# Sequence changes in a minibinder designed against a RimJ/RimL family N-acetyltransferase

The target was a RimJ/RimL family protein N-acetyltransferase from Micrococcales.

Target sequence: MTVTLVRLDLAGPDREALVALLSENAWPFHVDPRPTRRQAEEAVDAGAWGDEDHAAYWIDDDAHGRVGVVRLEDLTDPTPLFDLRVAEPFRGRGLGAEILTSLTRLVFETMPAVDRLEGQTREDNLPMLRTFRRAGWVKEAHYRRGWPVEGGEPLASVAYAILRQDWEDGTVTPVPWED

Starting binder: MEEEIFKNLEELEEKYGYNIRRVFKHLKKFNIDGLIEVEFSDLEVRVEKKGDGLFFRIRRKDEDEYNRAYVPI

Computed backbone of the complex, before any changes:
Amino acid sequence: MTVTLVRLDLAGPDREALVALLSENAWPFHVDPRPTRRQAEEAVDAGAWGDEDHAAYWIDDDAHGRVGVVRLEDLTDPTPLFDLRVAEPFRGRGLGAEILTSLTRLVFETMPAVDRLEGQTREDNLPMLRTFRRAGWVKEAHYRRGWPVEGGEPLASVAYAILRQDWEDGTVTPVPWED
Amino acid sequence: MEEEIFKNLEELEEKYGYNIRRVFKHLKKFNIDGLIEVEFSDLEVRVEKKGDGLFFRIRRKDEDEYNRAYVPI
């Protein structure tokens, strides 16, 4: 299983392919879980998937083909965030850790000013929590009731990160939560 | 308790670290108007919108009391 990240070219056919991916899947652990086609087009045209602060990559798997997209956000900040979207047919197949490993390599090899890469997810997104831990990411923040849920009690948002030094050394530096 | 007034979020971030910026971006991402409580390994942060700014209560893990801060926005 080999994952390749391919930079989107939004001036070409990737624009329509991205709009289709975003609008034809449900994204239950994202701020906008069911974007319409128009909403996806507006986001792309506003630079949310490609500008000085955002970069997006197709996720190509040698066994499954194109399985989704990953976006880096906050590229003008000290620590980028990522936004991972695996299309519905390809969820639950254990791809997440390889995707994060490939993304980490891409960021640290091509962005020398970046010393930390971060991701956030909702506390009940158990597959993503396992993915973080399998990829060697460490929990660094807990936003109590920080994720509003329509028709229910708010849930927590949790943040995980990986450090350049740990990536280079093959280590996992623990975070001392109880000290 | 004395409240410290900061010129902007950058000054608060200089004092307490980059995680202050993450908290603010989280409030914007989810359009949160009420109180949010965030735990980091080195900080506890409580923030809410009040008037035309943000009211923070920030405690380092080795401190007993919250530092009060206000940032206009």
């Amino acid at each position: 299983m080999t994952v390749t990240l391919v930079r989107l070219d939004l001036a070409g056919p990737d624009r329509e392919a991205l709009v289709a991916l975003l609008s034809e899947n449900a994204w239950p652990f994202h701020v906008d879980p069911r974007p319409t086609r128009r909403q996806a087009e507006e986001a792309v045209d506003a630079g949310a998937w490609g500008d000085e602060d955002h970069a997006a990559y197709w996720i190509d798997d040698d066994a499954h083909g194109r399985v989704g997209v990953v976006r880096l956000e906050d590229l003008t900040d000290p620590t980028p965030l990522f936004d991972l979207r695996v299309a519905e047919p390809f969820r639950g197949r254990g791809l997440g850790a390889e995707i994060l490993t490939s993304l980490t390599r891409l960021v640290f090899e091509t962005m020398p000013a970046v010393d930390r890469l971060e991701g956030q997810t909702r506390e009940d997104n158990l597959p993503m929590l396992r993915t973080f831990r399998r990829a060697g990411w460490v929990k660094e923040a807990h936003y109590r009731r920080g994720w509003p849920v329509e028709g229910g009690e708010p849930l927590a948002s949790v943040a995980y990160a990986i450090l350049r030094q740990d990536w280079e050394d093959g280590t996992v530096t623990p975070v001392p939560w109880e000290d | 308790m004395e409240e410290e007034i900061f010129k902007n979020l950058e000054e608060l971030e200089e004092k307490y670290g980059y995680n202050i910026r993450r908290v603010f971006k989280h409030l914007k991402k989810f359009n949160i108007d009420g109180l949010i409580e965030v735990e980091f390994s080195d900080l506890e942060v409580r923030v809410e919108k009040k008037g035309d700014g943000l009211f923070f209560r920030i405690r380092r893990k080795d401190e007993d009391e919250y530092n009060r801060a206000y940032v206009p926005i």

All structures and changes in binding described here were predicted by computation, and none was measured.

Variant 1. Arg22Thr + Lys29Leu + Phe30Ala likely made the binder much looser than the starting sequence, the initial working design. All three positions lay in the binder's second helix. Arg22 had formed salt bridges with target Asp74 and Glu118, hydrogen-bonded to the backbone of Thr79 and packed against Leu81. Binder Lys29 and Phe30 had both touched target Val31, with Phe30 also covering Trp147 and Pro148. No reliable complex emerged, plausibly because two positive charges and a large nonpolar ring were lost together.

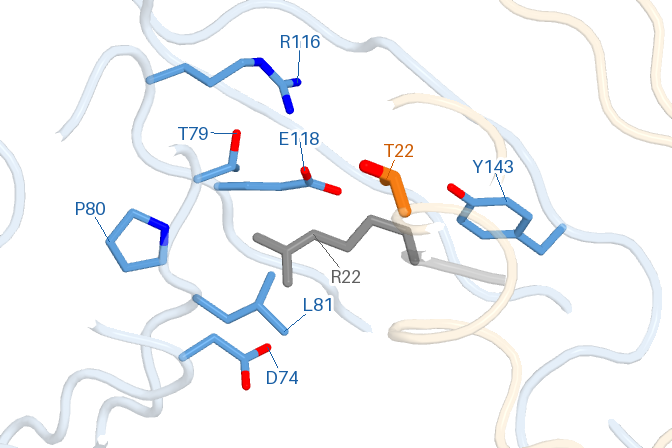
Arg22Thr, with the old side chain in gray, the new one in orange and target residues, including Asp74, Thr79 and Glu118, in blue. Only one of the repeated predictions is pictured each time, with dashes for its possible hydrogen bonds; a bond that most other predictions lack is treated as absent in the text.

Variant 2. Against the working design, Glu37Gly + Phe40Tyr was computed to be strongly negative for binding. In the binder's first strand, Gly37 kept the backbone hydrogen bond to target Arg144 but lost glutamate's salt bridge to it. Glycine also tends to destabilize strands. Binder Tyr40 rested on target Ala141 as phenylalanine had, so the contacts pointed toward position 37, although a cost from the added hydroxyl could not be excluded.

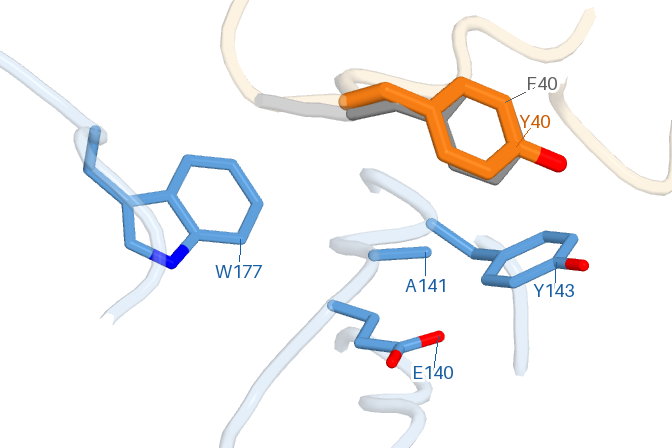
Phe40Tyr beside target Glu140, Ala141, Tyr143 and Trp177.

Variant 3. The predicted effect of Arg22Ile + Lys29Arg was to weaken binding greatly. The binder could no longer be placed with confidence. Arginine preserved the charge at binder position 29, beside target Val31, whereas isoleucine at 22 could not pair with target Asp74 or Glu118, making it the likelier cause.

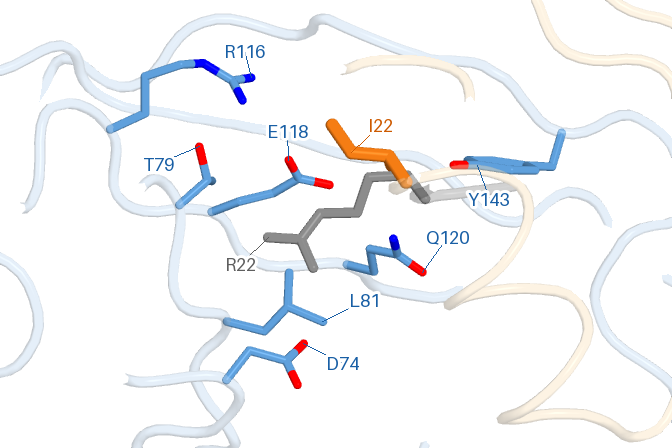
Arg22Ile with target Asp74, Leu81 and Glu118.

Variant 4. Tyr18Glu + His26Asp + Glu39Ser probably gave a far looser binder than the working design. Binder Tyr18, in a loop, had packed against and hydrogen-bonded to target Arg116. Helical His26 had lain against target Tyr143 and bonded to the backbone of Gly146, while Glu39, in the first strand, had paired backbones with target His142 and touched Trp177. The modelled complex was uncertain. Replacing two rings with acids may have cost packing and added repulsion near an acidic surface.

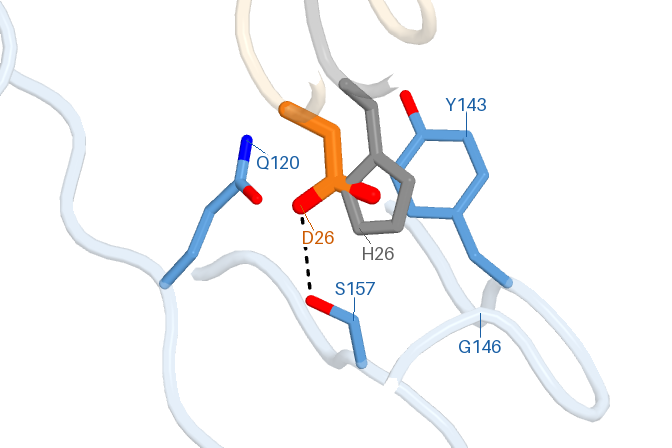
His26Asp among target Gln120, Tyr143, Gly146 and Ser157.

Variant 5. For Arg22Glu + Phe40Gln, the computed outcome was heavily negative for binding, with no dependable pose. Glutamate reversed the binder's charge where it had met target Asp74 and Glu118, presumably turning attraction into repulsion. Glutamine also put a polar group where a nonpolar ring had covered target Ala141.

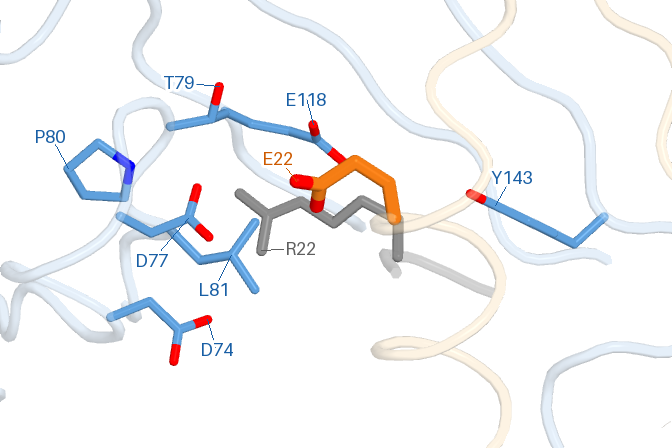
Arg22Glu with target Asp74, Asp77 and Glu118.

Variant 6. What Asn8Gln + Phe55Leu did, in the prediction, was strengthen binding. Neither position, in the binder's first helix and third strand respectively, touched the target steadily before or after. Elsewhere, binder Arg21, Val23 and Glu37 gained packing against target Pro78, Tyr143 and Arg144, in that order, while binder Glu39 left target Trp177. A subtle adjustment of the fold was possible, but the contacts offered no direct explanation. This variant became the working design.

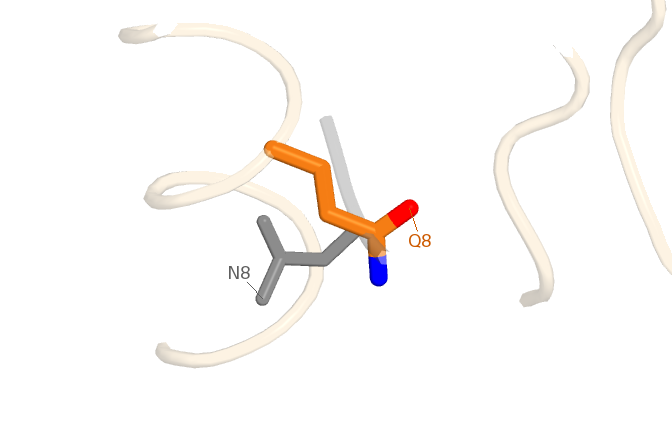
Asn8Gln, with no target residue near enough to be drawn.

Variant 7. Phe30Tyr + Glu37Asp + Lys61Gly likely left the binder much looser than the new working design, and no trustworthy complex was found. Tyrosine added a hydroxyl to the ring that had packed against target Val31, Trp147 and Pro148. Aspartate kept the charge that had paired with target Arg144 but shortened its reach. Binder Lys61, in a loop, had only grazed target Trp177 and Glu178. The two conservative changes may have disturbed close fits, though glycine could also have loosened the loop.

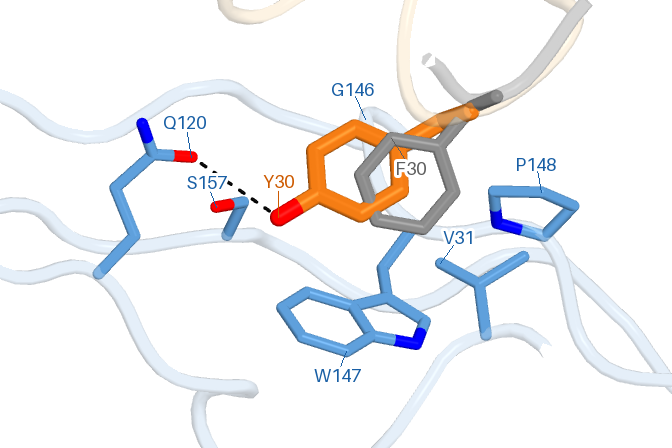
Phe30Tyr beside target Val31, Trp147 and Pro148.

Variant 8. Compared with the working design, Val23Ile + Glu37Lys was computed to be very unfavorable for binding. Its position on the target was unresolved. Isoleucine added bulk where the binder's second helix had met target Tyr143, and lysine put a positive charge opposite target Arg144 in place of a salt bridge. Repulsion was the simpler reading, though crowding might have contributed.

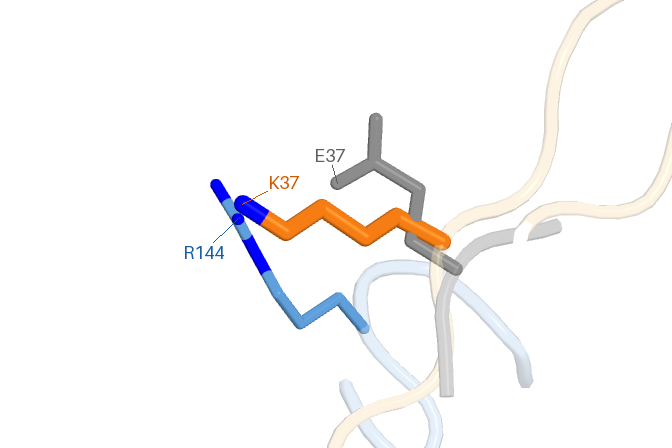
Glu37Lys near target Arg144, with the variant overlaid on the earlier design's pose.

Variant 9. The expected effect of Arg22Asn + Phe40Thr was to weaken binding sharply. Again, no convincing complex formed. Asparagine can hydrogen-bond, but it lacked the length and charge with which binder Arg22 had spanned target Asp74 and Glu118. Threonine suits a strand, yet offered much less surface than phenylalanine to target Ala141.

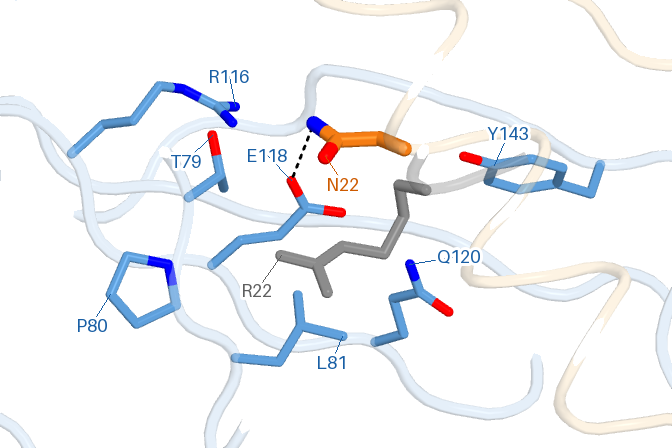
Arg22Asn with target Thr79, Leu81 and Glu118.

Variant 10. Lys29His + Val38Asn + Ser41Asn most likely produced a far looser binder than the working design, without a credible pose. Binder Lys29 had touched target Val31, Val38 had packed against target Tyr143, and Ser41, in the loop after the first strand, had hydrogen-bonded to the backbone of target Pro176. Asparagine is more polar than valine and less suited to strands, so position 38 was a reasonable suspect, but all three contacts were at risk.

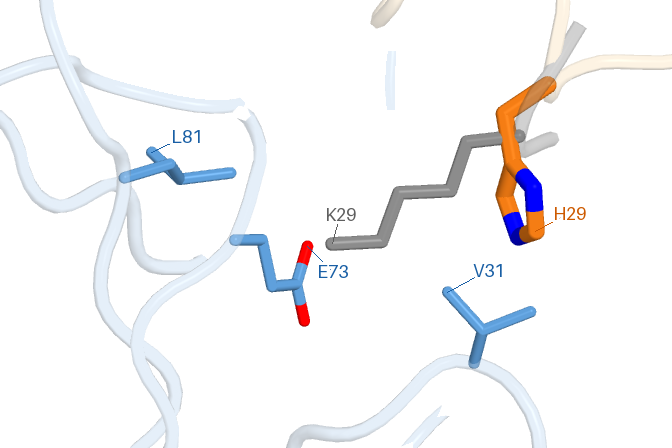
Lys29His near target Val31, Glu73 and Leu81, with the variant overlaid on the earlier design's pose.

Variant 11. Phe24Tyr + Lys25Arg was computed to be positive for binding relative to the working design. Both changes were in the binder's second helix, where position 24 had no lasting target contact in either form. Arg25 kept lysine's salt bridges to target Asp74 and Asp77, added one to Asp53 and gained packing against Asp77. Binder Lys29 also paired with target Glu73, and binder Glu39 returned to target Trp177. Arginine's broad charged end may have suited the cluster of acids, although it was not tested alone. Both changes were carried forward.

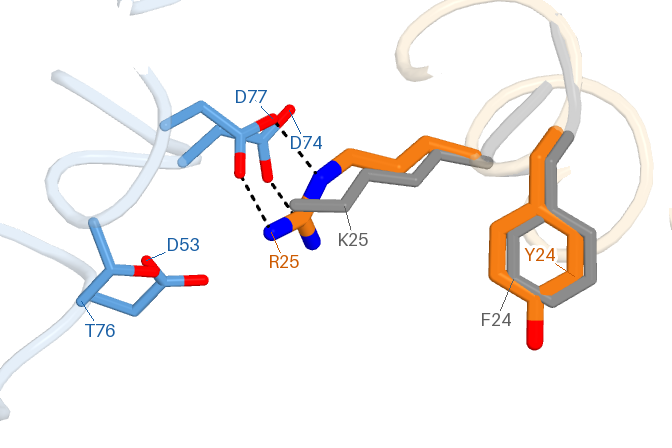
Phe24Tyr + Lys25Arg with target Asp53, Asp74, Thr76 and Asp77.

Variant 12. The modelled effect of Leu27Val + Ile36Leu + Asp62Ser was to strengthen binding. Binder positions 27, in the second helix, and 62, in a loop, made no steady contact with the target before or after. In the first strand, Leu36 stayed on target Tyr143 but lost isoleucine's contact with Gly146. Binder Ile32 gained packing against target Pro148, while binder Arg25 gave up its bridge to target Asp53 and its packing against Asp77. This mixed exchange did not clearly explain the gain. All three changes entered the working design.

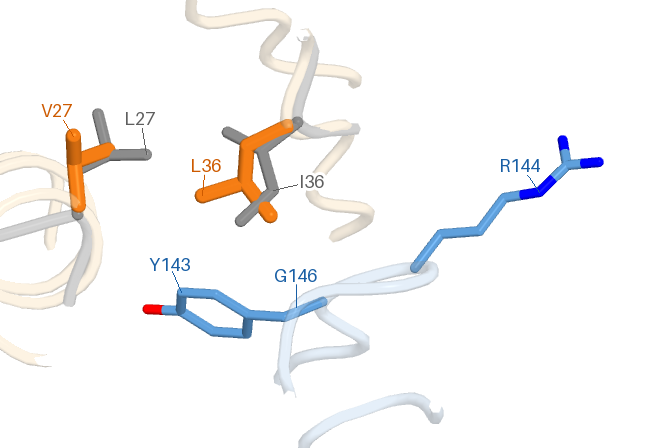
Leu27Val + Ile36Leu with target Tyr143, Arg144 and Gly146.

Variant 13. Arg25Trp + Val38Ser + Ser41Asn likely made the binder far looser than the working design, and its pose was unreliable. Tryptophan was bulky and uncharged where arginine had bridged target Asp74 and Asp77. Serine offered target Tyr143 little of valine's nonpolar surface, and asparagine may not have reproduced the hydrogen bond to target Pro176. Variant 10 had also combined a polar residue at 38 with Asn41, so those two effects remained entangled.

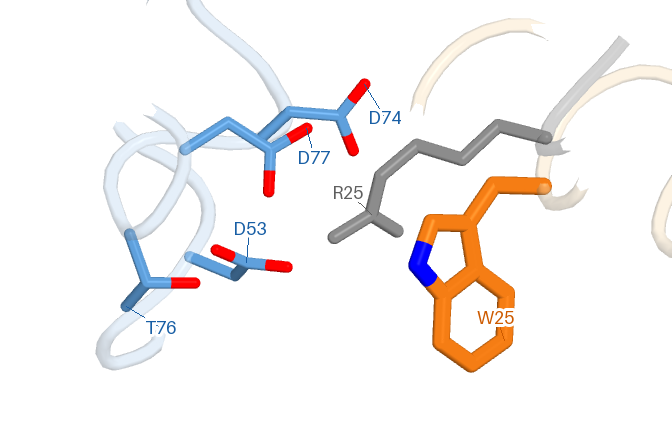
Arg25Trp near target Asp53, Asp74 and Asp77, with the variant overlaid on the earlier design's pose.

Variant 14. Set against the working design, Arg25Asn + Ser41Thr was computed to be negative for binding. Binder Asn25 lost both salt bridges and only brushed target Asp74. Binder Thr41 traded the hydrogen bond to target Pro176 for packing against Val175 and Trp177. Nearby in the sequence, binder Arg21 let go of target Asp77, and binder Asn19 switched its hydrogen bond from target Glu118 to Asp77. The new packing apparently did not repay the lost charge pairs.

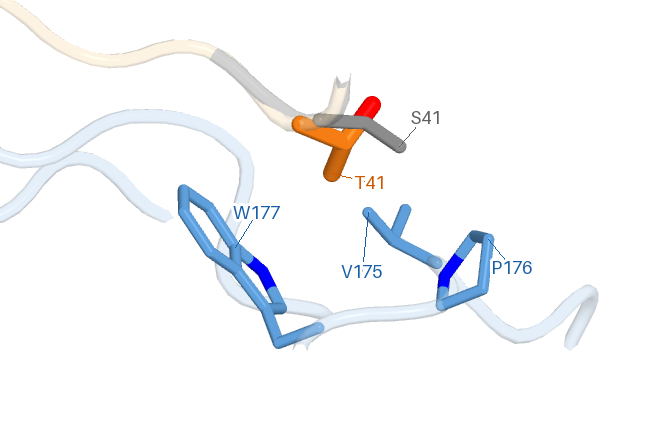
Ser41Thr beside target Val175, Pro176 and Trp177.

Variant 15. What Arg22Lys + Phe30Thr did was weaken predicted binding. Binder Lys22 kept the links to target Asp74 and the Thr79 backbone and paired with Asp77, but lost the salt bridge to Glu118 and the packing against Leu81. Binder Thr30 retained only target Pro148 of phenylalanine's three partners. Binder Arg25 and Lys29 found new bridges to target Asp53 and Asp74, respectively, though Lys29 left Val31 and binder Asn19 lost its bond to target Glu118. The penalty was milder than with any other replacement of Arg22, suggesting that retaining the charge helped, although the accompanying changes differed.

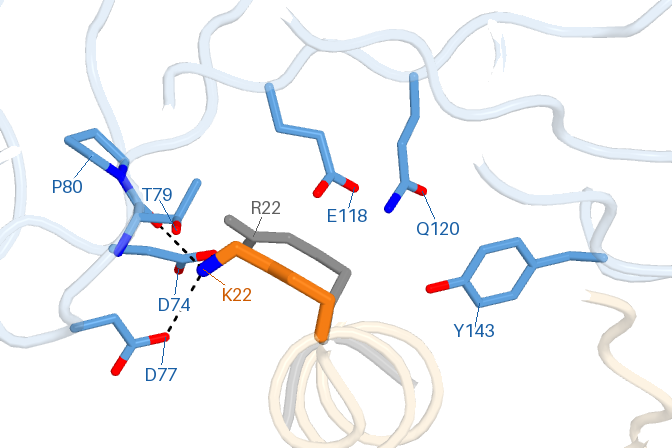
Arg22Lys with target Asp74, Asp77, Thr79 and Glu118.

The best design overall was variant 12, which carried Asn8Gln + Phe24Tyr + Lys25Arg + Leu27Val + Ile36Leu + Phe55Leu + Asp62Ser. It was predicted to bind far better than the starting sequence, with a confidently modelled interface.

Final binder: MEEEIFKQLEELEEKYGYNIRRVYRHVKKFNIDGLLEVEFSDLEVRVEKKGDGLLFRIRRKSEDEYNRAYVPI

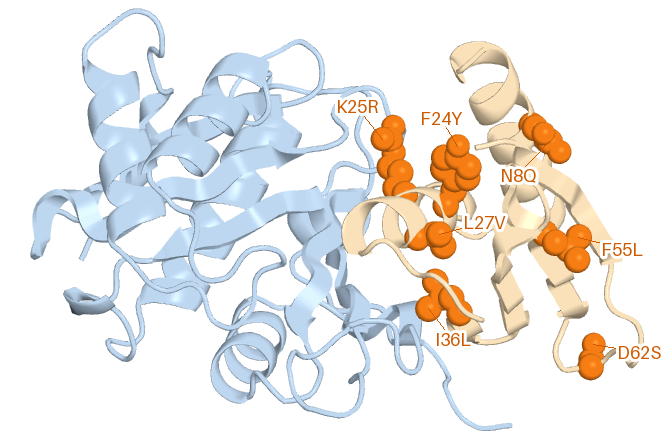
The final complex, with the target in pale blue, the binder in pale orange and the side chains that differ from the start as orange spheres.

For this target, the predictions favored long, positively charged side chains on the binder's second helix. Arg22 faced target Asp74 and Glu118, Arg25 faced Asp74 and Asp77, and Arg21 and Lys29 added pairs with target Asp77 and Glu73, respectively. They also favored nonpolar cover, with binder Phe30 over target Val31, Trp147 and Pro148, binder Phe40 on target Ala141, and binder Val23, Leu36 and Val38 joining the His26 ring around target Tyr143. The binder's first strand paired its backbone with target His142 and Arg144, supported by a full-length acid, Glu37, opposite Arg144 and a small hydrogen-bonding residue, Ser41, at target Pro176.

The predictions argued against neutral or acidic residues at binder position 22, uncharged ones at 25, shortening or charge reversal at 37, and smaller or more polar residues at 30, 38 and 40. Because changes always came in combination, these preferences were inferences. The favored variants kept the main contacts, making only conservative changes at the interface alongside others away from it.